The starting design is a 118-residue nanobody, modelled with its CDR2 and CDR3 loops making most of the contact with the target, a 23S rRNA (guanine(745)-N(1))-methyltransferase from Planctomycetaceae. All the structures and binding effects described here come from computer prediction, and none has been measured in a laboratory.

Target sequence: MTESSLVRRLAGVPRLFDALRWMLEGGYRGHHGVVARHLNNVGRVLDLGCGTGIYAPFFPPDSYVGADLSEAYIAAAQAKFPGHRFVVQDGTRTSFQEAEFDACMISGVLHHLDDSQAAQLLEEASRVVRPGGTIVVWEDIPSRWWNGVGHVIHRLDLGNHIRSPEGYRQLLQRHFTIVCSEHMRSGAMDYQVFQAKRPAAL

Starting nanobody: QVQLQESGGGLVQAGGSLRLSCAGSGRTDLIDRMAWFRQAPGKEREFVSSIILDIGFPVYRDSVKGRFTIARDNAANAVYLQMNSLKPEDTAVYYCAATVLFEPPPYWGQGTQVTVSS

Backbone model:
């Protein structure tokens, strides 16, 4: 095996996994729809746990901040989306000011957090979003019984804290008033989506 | 692996219109977003507009919203930027950019000059 052939094989494996996941998620079109439906024209948005910033293109750069704990993910996001702002932050305790944002989005984060950590993240989201502001959360849920492919993928995702829709609702209701909830299918994957509001100040 | 070619720039009087086009060639099947940036002399490159190709979702910087429209060209792998009510502060080199699935840095075109006379 030549060095060029070995390098080509090693470089191809991560992209093959990404391509397979992309196909199984139906091109992530369901996730794009969540952003377009629930976060359009909401003002200044915090993407809390933004990863490599895949949702940044849905927002003008002046209206978006992506935050993630991973320096590597933030570097990758900055490289891919050079016009948008990305910062390294601990989502449970950020350096943002109270009521700095009109909205916050949290996608694919809570299923990695125990109840105490999830509560801390949601409390921080409540602090940094203005009273009356919008929170949008969507997370994996257990696949429906007829979705065998979703069940296999779900078990391989290695999320330690995947909850029922009611489990996520109970976490959110500590800080927010839920306005809308929906089930979203993204290819073979099942998600619960919540749009909620931080209560208005009295 | 992707090449982008801008066209449609030129000189126009304030209040006038121009239509920029960006055509992609090469491996264009995995492009997920196309965008326009601009750079005026002595300034940093700034975002103007973009479109999320799978759902046709347009995004605009605030200063051009209502005056500029981004859309896909009927020819595949191309977008245009319709610029109406042009102002002298819109004078810049306009760059097309494309992001490709699974590839971190965007591809950039060579740029096309837009000059708006007062």
């Amino acid at each position: 095996m030549t060095e060029s052939s070995l390098v080509r094989r090693l470089a191809g494996v991560p992209r093959l996994f990404d391509a397979l996941r992309w196909m199984l998620e139906g091109g992530y079109r369901g996730h794009h729809g969540v952003v377009a439906r629930h976060l359009n024209n909401v003002g200044r948005v915090l993407d809390l746990g933004c990863g490599t910033g895949i949702y940044a293109p849905f927002f003008p750069p002046d209206s978006y901040v992506g935050a993630d704990l991973s320096e590597a993910y933030i570097a990758a996001a900055q490289a891919k989306f050079p016009g948008h702002r990305f910062v390294v932050q601990d989502g449970t305790r950020t350096s943002f000011q109270e009521a700095e944002f009109d909205a916050c989005m949290i996608s694919g984060v809570l299923h990695h957090l125990d109840d105490s950590q999830a509560a801390q993240l949601l409390e921080e989201a409540s602090r940094v979003v203005r009273p009356g502001g919008t929170i949008v959360v969507w997370e994996d849920i257990p696949s429906r019984w007829w979705n065998g492919v979703g069940h296999v993928i779900h078990r391989l995702d290695l999320g330690n804290h995947i909850r029922s829709p009611e489990g996520y609702r109970q976490l959110l209701q500590r800080h927010f008033t839920i306005v809308c909830s929906e089930h979203m299918r993204s290819g073979a994957m099942d998600y619960q989506v919540f749009q909620a509001k931080r209560p208005a100040a009295l | 692996q992707v090449q982008l070619q801008e066209s449609g720039g030129g000189l126009v009087q304030a209040g006038g219109s121009l239509r920029l086009s960006c055509a992609g060639s090469g491996r264009t099947d995995l492009i997920d977003r196309m965008a326009w940036f601009r750079q005026a002399p002595g300034k940093e490159r700034e975002f103007v507009s973009s479109i999320i190709l799978d759902i046709g979702f347009p995004v605009y910087r605030d200063s051009v919203k209502g005056r500029f429209t981004i859309a896909r060209d009927n020819a595949a792998n191309a977008v245009y930027l319709q610029m109406n009510s042009l102002k002298p502060e819109d004078t810049a080199v306009y760059y097309c950019a494309a992001t490709v699935l699974f590839e971190p840095p965007p591809y950039w075109g060579q740029g096309t000059q837009v000059t708006v006379s007062s």

Numbering is sequential along each chain and follows no antibody scheme. In CDR2, the binder's Ile52, Ile55, Phe57 and Val59 gather around target Phe58, while Arg33 of CDR1 rests against target Pro57. In CDR3, Leu101 and Phe102 meet a target helix bearing Asp18, Ala19 and Trp22, and other residues of the loop reach target Lys80 and Pro82. Each candidate is compared with the parent sequence, meaning the best design up to that point.

Against the parent sequence, the p.Pro58Thr + p.Glu103Asp variant ties on predicted affinity. Binder position 58, in CDR2, makes no lasting contact as either residue. In CDR3, Glu103 only grazes target Arg15 and Lys80, whereas the shorter Asp103 forms a salt bridge with that arginine. An exposed charge pair competes with water, which may explain the lack of net gain. Neither substitution is kept.

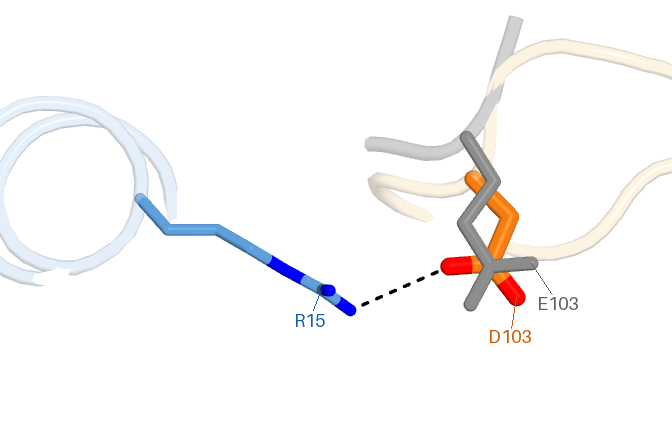
The p.Glu103Asp substitution beside target Arg15, with the old side chain in gray, the new one in orange and target residues in blue. The close-ups each come from a single predicted structure, whose polar contacts are dashed; the text goes by what most predictions agree on, which may be fewer bonds.

The p.Arg33Ala + p.Val59Gly variant probably binds the target far worse. Arg33 had covered target Pro57, and Val59 had lain against target Phe58, Phe59 and Pro60. With both side chains cut back, the model cannot place the binder reliably. Lost cover over this nonpolar patch is a plausible cause, though the blame cannot be divided between the two. The parent sequence stays.

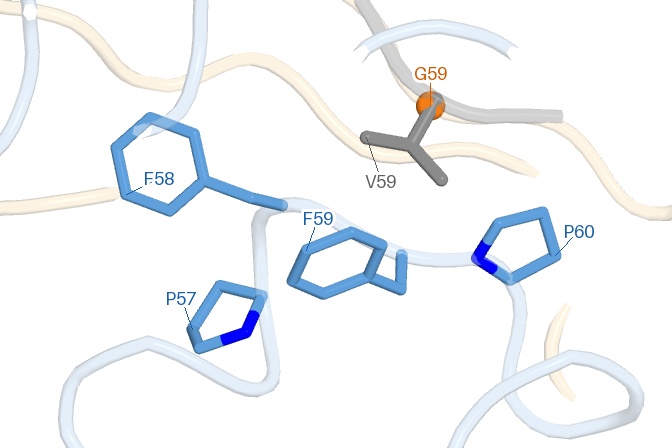
The p.Val59Gly substitution, laid onto the earlier design's pose, with target Pro57, Phe58, Phe59 and Pro60.

The p.Phe57Trp variant's predicted binding outperforms that of the parent sequence. Like phenylalanine, Trp57 in CDR2 sits against target Ala36, Asn40 and Phe58, but it also hydrogen-bonds to the backbone of that Phe58. The indole ring offers both a broad face and an NH donor, which seems to suit this spot. The gain comes even though binder Asp54 loses its hydrogen bonds to target Arg29 and His32, and binder Ile55 leaves that histidine. This candidate becomes the parent sequence.

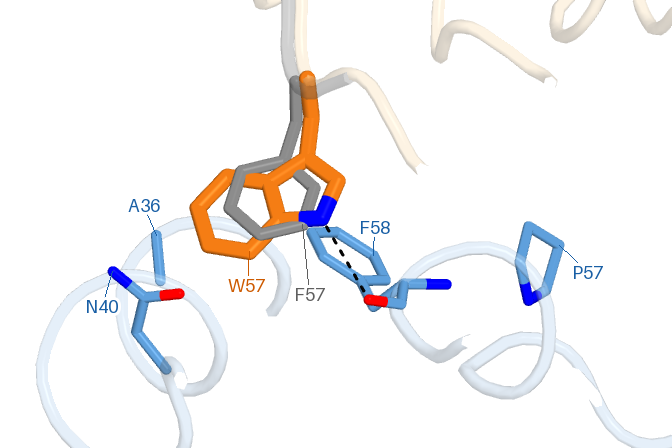
The p.Phe57Trp substitution among target Ala36, Asn40, Pro57 and Phe58.

Bearing the p.Glu103Asp substitution alone, the binder is predicted to bind the target less strongly. This time no salt bridge forms, and aspartate, like glutamate, merely brushes target Arg15. The contacts do not explain the decline, and Glu103 stays.

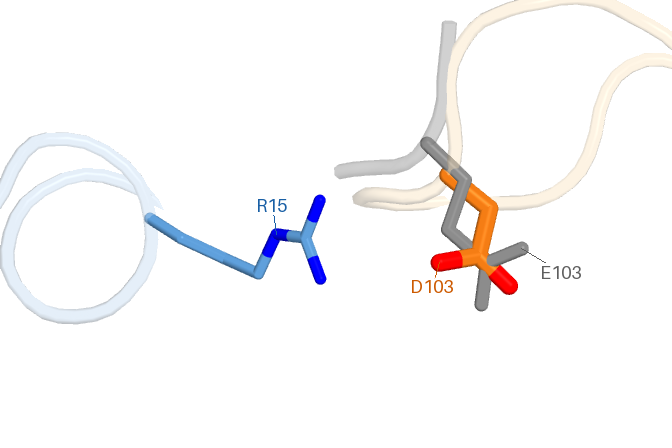
The p.Glu103Asp substitution near target Arg15.

The p.Trp57Tyr variant's modelled grip on the target is about as tight as before. Tyr57 still lies against target Ala36 and Phe58, and it trades the bond to the target backbone for one to target Asn40. Binder Asp54 and Ile55 also regain contact with target His32. An aromatic ring with a hydrogen-bonding group appears to serve in either form. A tie does not displace the parent sequence, so Trp57 remains.

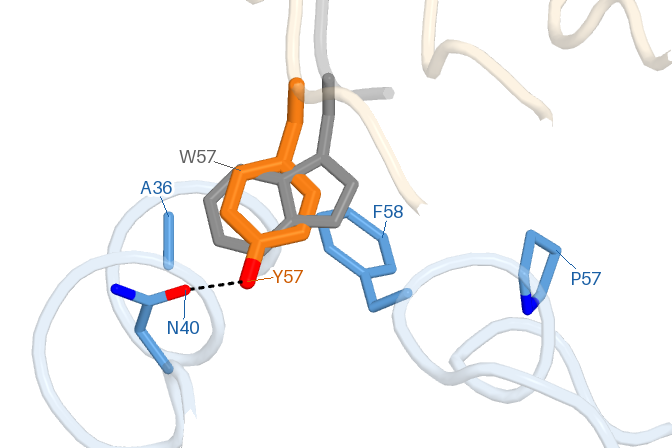
The p.Trp57Tyr substitution with target Ala36, Asn40, Pro57 and Phe58.

Against the parent sequence, the p.Phe102Leu variant loses heavily on predicted affinity. The Phe102 ring spans target Asp18, Ala19 and Trp22. Of these, leucine reaches only the alanine, although its backbone hydrogen-bonds to target Arg15. Leucine is hydrophobic too, so the likely problem is shape: a smaller, branched side chain covers less of the helix than a flat ring does. Phe102 is retained.

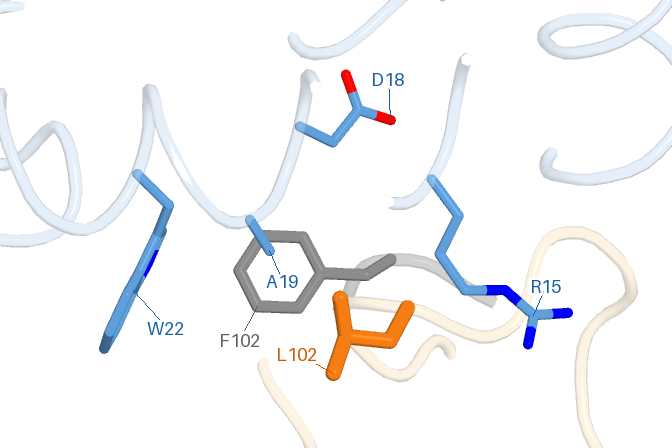
The p.Phe102Leu substitution facing target Arg15, Asp18, Ala19 and Trp22.

The p.Ser50Ala variant binds the target much worse, according to the prediction. Ser50 in CDR2 only skims target Pro57, and alanine has no stable contact. Binder Asp54 even recovers its hydrogen bonds to target Arg29 and His32. The contacts do not account for so large a loss; perhaps the serine hydroxyl supports the binder's own structure. The substitution is dropped.

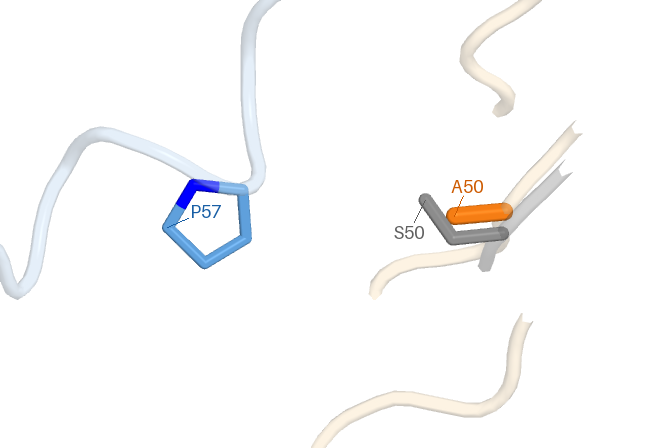
The p.Ser50Ala substitution next to target Pro57.

The p.Ser50Leu + p.Ile52Pro variant's computed binding falls far short of the parent sequence's. Ser50 had been at the edge of target Pro57, and Ile52 had fitted against target Pro57 and Phe58, but now no trustworthy binding arrangement emerges. Leucine adds bulk and removes the hydroxyl, while proline restricts the backbone and removes its NH. Either could disturb CDR2, and neither is kept.

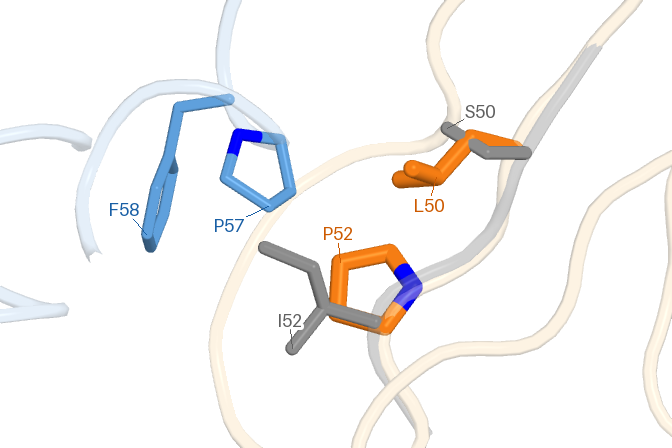
The p.Ser50Leu + p.Ile52Pro substitutions, laid onto the earlier design's pose, with target Pro57 and Phe58.

Bearing the p.Pro105Val substitution, the binder is expected to bind the target much more strongly. Pro105 in CDR3 hardly reaches target Ala79, whereas valine settles against it. In addition, the backbones of binder Val100 and Glu103 gain hydrogen bonds to target Lys80. Removing one of three consecutive prolines may let the loop fit the end of this helix better, so the benefit need not lie in the valine's own contact. This candidate is the new parent sequence.

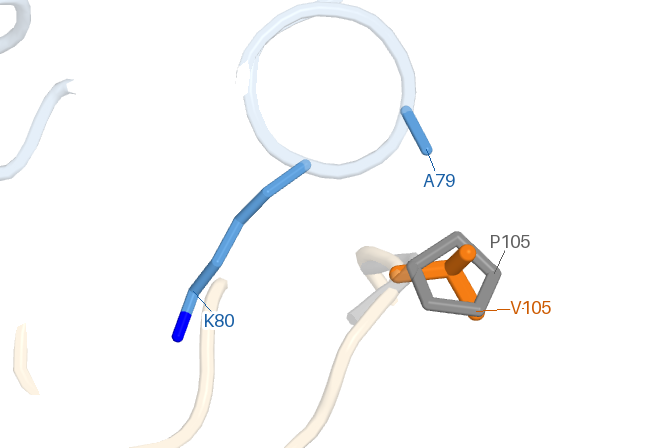
The p.Pro105Val substitution with target Ala79 and Lys80.

On this background, the p.Glu103Asp variant's predicted grip is essentially no tighter or looser than before. Aspartate preserves the backbone hydrogen bond to target Lys80 and adds a salt bridge to target Arg15. That bridge has now appeared twice without an overall gain, which suggests it is worth little here. Glu103 stays.

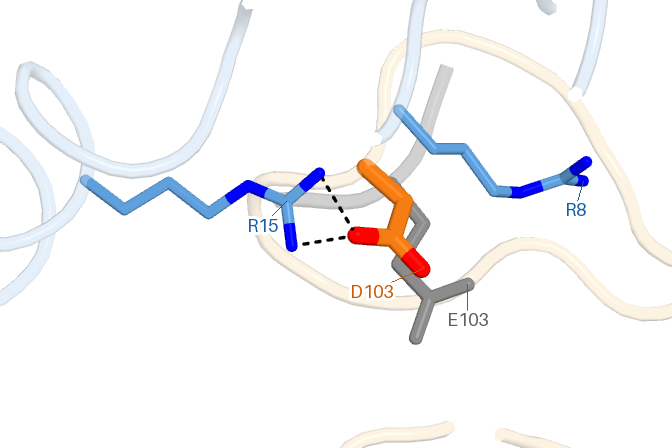
The p.Glu103Asp substitution with target Arg8 and Arg15.

Against the parent sequence, the p.Phe102Ile variant loses on modelled affinity. Isoleucine holds on to target Ala19 but gives up target Asp18 and Trp22, along with the backbone hydrogen bond that Phe102 now makes to target Arg15. The neighbouring binder Leu101 picks up contacts with target Tyr28 and Lys80, apparently too little to compensate. As with leucine, an aliphatic side chain seems a poor stand-in for the ring, and Phe102 is kept.

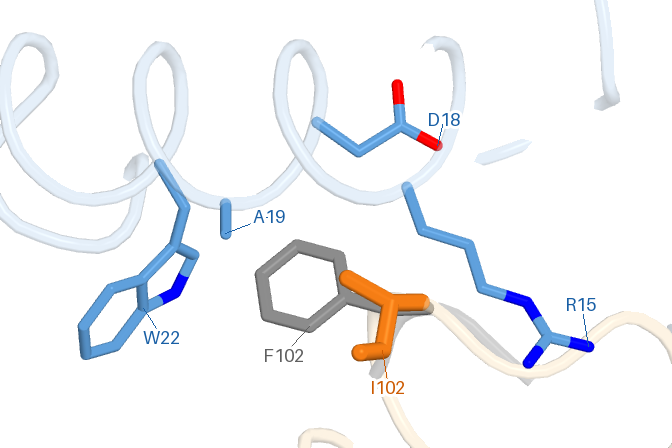
The p.Phe102Ile substitution facing target Arg15, Asp18, Ala19 and Trp22.

The p.Ser50Gly + p.Phe102Tyr variant probably binds the target worse. Gly50 loses the faint contact with target Pro57. Tyr102 still covers target Asp18 and Ala19, but loses target Trp22 and the bond to target Arg15. Elsewhere, binder Arg33 hydrogen-bonds to the backbone of target Ile54, and binder Ile55 touches target His32. Either substitution could be responsible, although all three replacements for Phe102 share the loss of contact with the target's tryptophan. The parent sequence is unchanged.

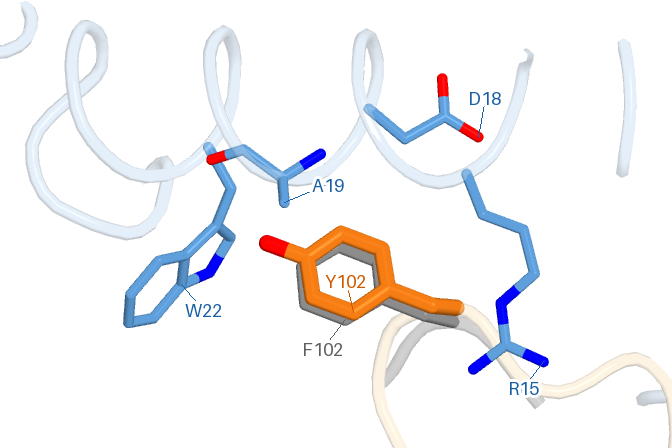
The p.Phe102Tyr substitution facing target Arg15, Asp18, Ala19 and Trp22.

The p.Arg33Tyr + p.Pro58Thr variant's binding is predicted to surpass that of the parent sequence. Tyr33 keeps the contact with target Pro57 and extends to target Phe81, a pair of rings well suited to an aromatic partner. Thr58 has no persistent contact, and binder Val105 comes away from target Ala79. The tyrosine offers the more visible explanation, but it is not tested alone, and the threonine could act through loop shape. Both substitutions are carried forward.

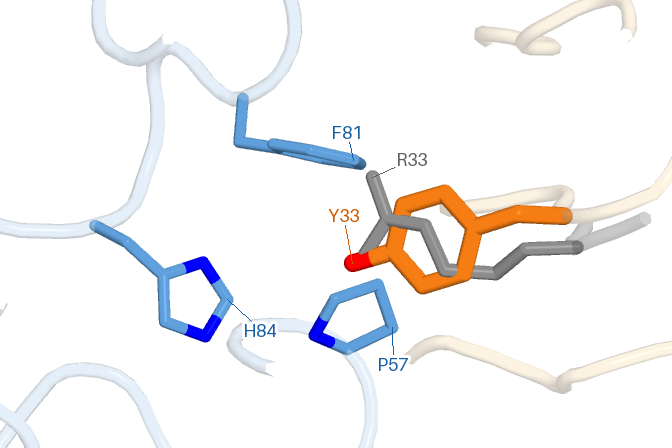
The p.Arg33Tyr substitution with target Pro57, Phe81 and His84.

Bearing the p.Pro106Tyr substitution, the binder engages the target less strongly in the prediction. Both residues lie against target Lys80 and Pro82, so the contacts leave the loss unexplained. Proline's rigidity may be useful at this point in CDR3, even though the proline next door is dispensable. Pro106 remains.

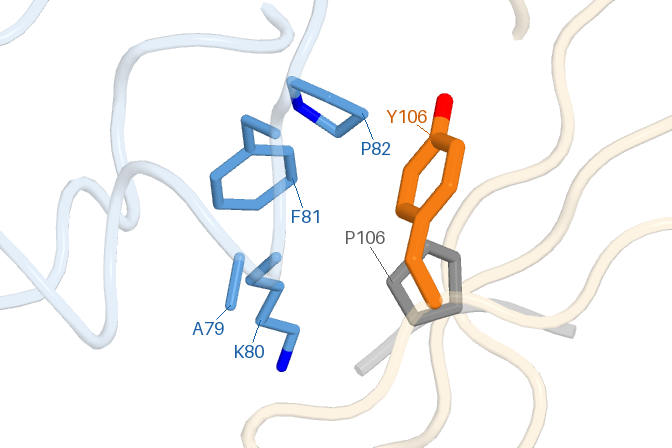
The p.Pro106Tyr substitution with target Ala79, Lys80, Phe81 and Pro82.

The p.Pro104Met variant's computed grip is much the same as before. In the parent sequence, Pro104 of CDR3 lightly touches target Arg15, Ala76, Ala79 and Lys80, while methionine makes one firmer contact, with target Ala76. The exchange appears to be even, and the substitution is not adopted.

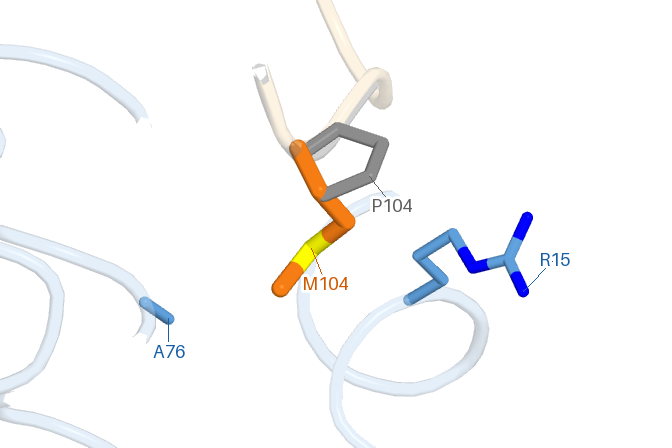
The p.Pro104Met substitution near target Arg15 and Ala76.

Against the parent sequence, the p.Thr99Tyr variant comes out behind on predicted affinity. Tyr99 meets target Lys80 and Phe81, just as threonine does. Binder Val105 returns to target Ala79, but the framework residue Trp108 loses its contact with target Pro82. The larger ring may shift the base of CDR3 without finding a new partner. Thr99 is kept.

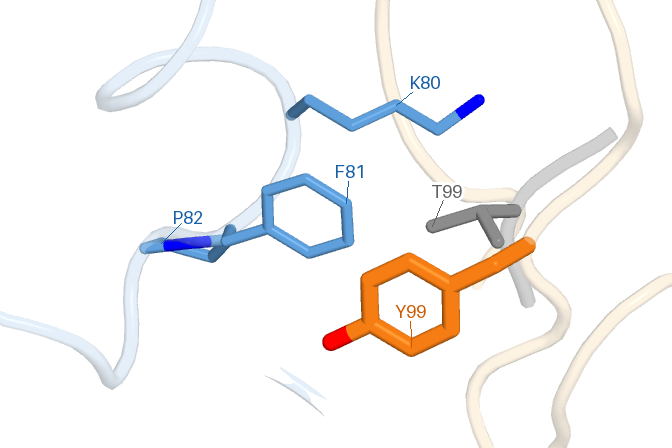
The p.Thr99Tyr substitution with target Lys80, Phe81 and Pro82.

The p.Ile52Arg variant is likely to bind the target worse. Ile52 contacts both target Pro57 and Phe58, whereas arginine keeps only the phenylalanine. A long, charged side chain presumably fits this nonpolar patch less well than a compact hydrophobic one, and Ile52 stays.

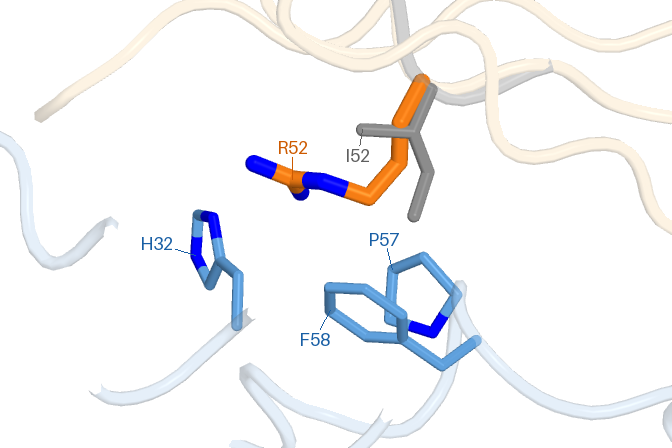
The p.Ile52Arg substitution with target His32, Pro57 and Phe58.

The best design overall is therefore p.Arg33Tyr + p.Phe57Trp + p.Pro58Thr + p.Pro105Val. It is predicted to bind far better than the starting design, and the model is confident about its interface.

Final nanobody: QVQLQESGGGLVQAGGSLRLSCAGSGRTDLIDYMAWFRQAPGKEREFVSSIILDIGWTVYRDSVKGRFTIARDNAANAVYLQMNSLKPEDTAVYYCAATVLFEPVPYWGQGTQVTVSS

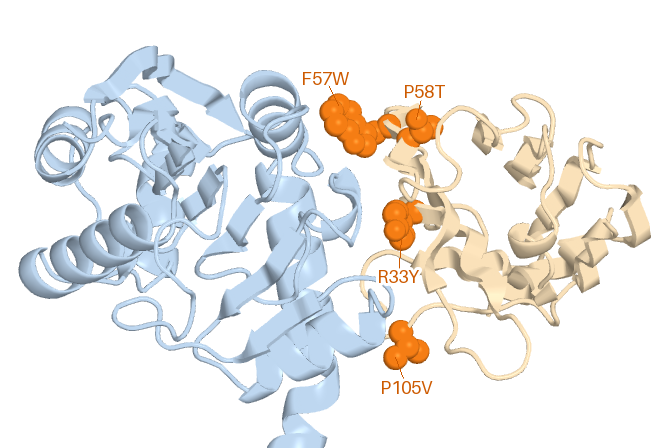
The whole final complex, with the target in pale blue, the binder in pale orange and the side chains that differ from the start as orange spheres.

For this target, the predictions favor hydrophobic cover over the stretch from target Pro57 to Pro61, supplied by binder Tyr33, Phe47, Ile52, Ile55, Trp57 and Val59. Binder position 57 does best with an aromatic ring that can also hydrogen-bond, either tryptophan or tyrosine, and position 52 with a compact nonpolar side chain. Tyrosine at 33, adopted together with Thr58, links this patch to target Phe81.

In CDR3, the predictions favor phenylalanine at 102, lying across target Ala19 and Trp22, and a loop whose backbone can hydrogen-bond to target Lys80. That loop does best with the small Thr99, valine at 105 and proline at 106, while position 104 tolerates methionine.

The changes they disfavor are aliphatic residues at binder position 102, arginine at 52, tyrosine at 99 or 106, and trimming 33 and 59 together. Ser50 is best left alone despite its slight contact, since every candidate that replaces it is predicted to bind worse. A salt bridge from binder position 103 to target Arg15 brings no predicted advantage.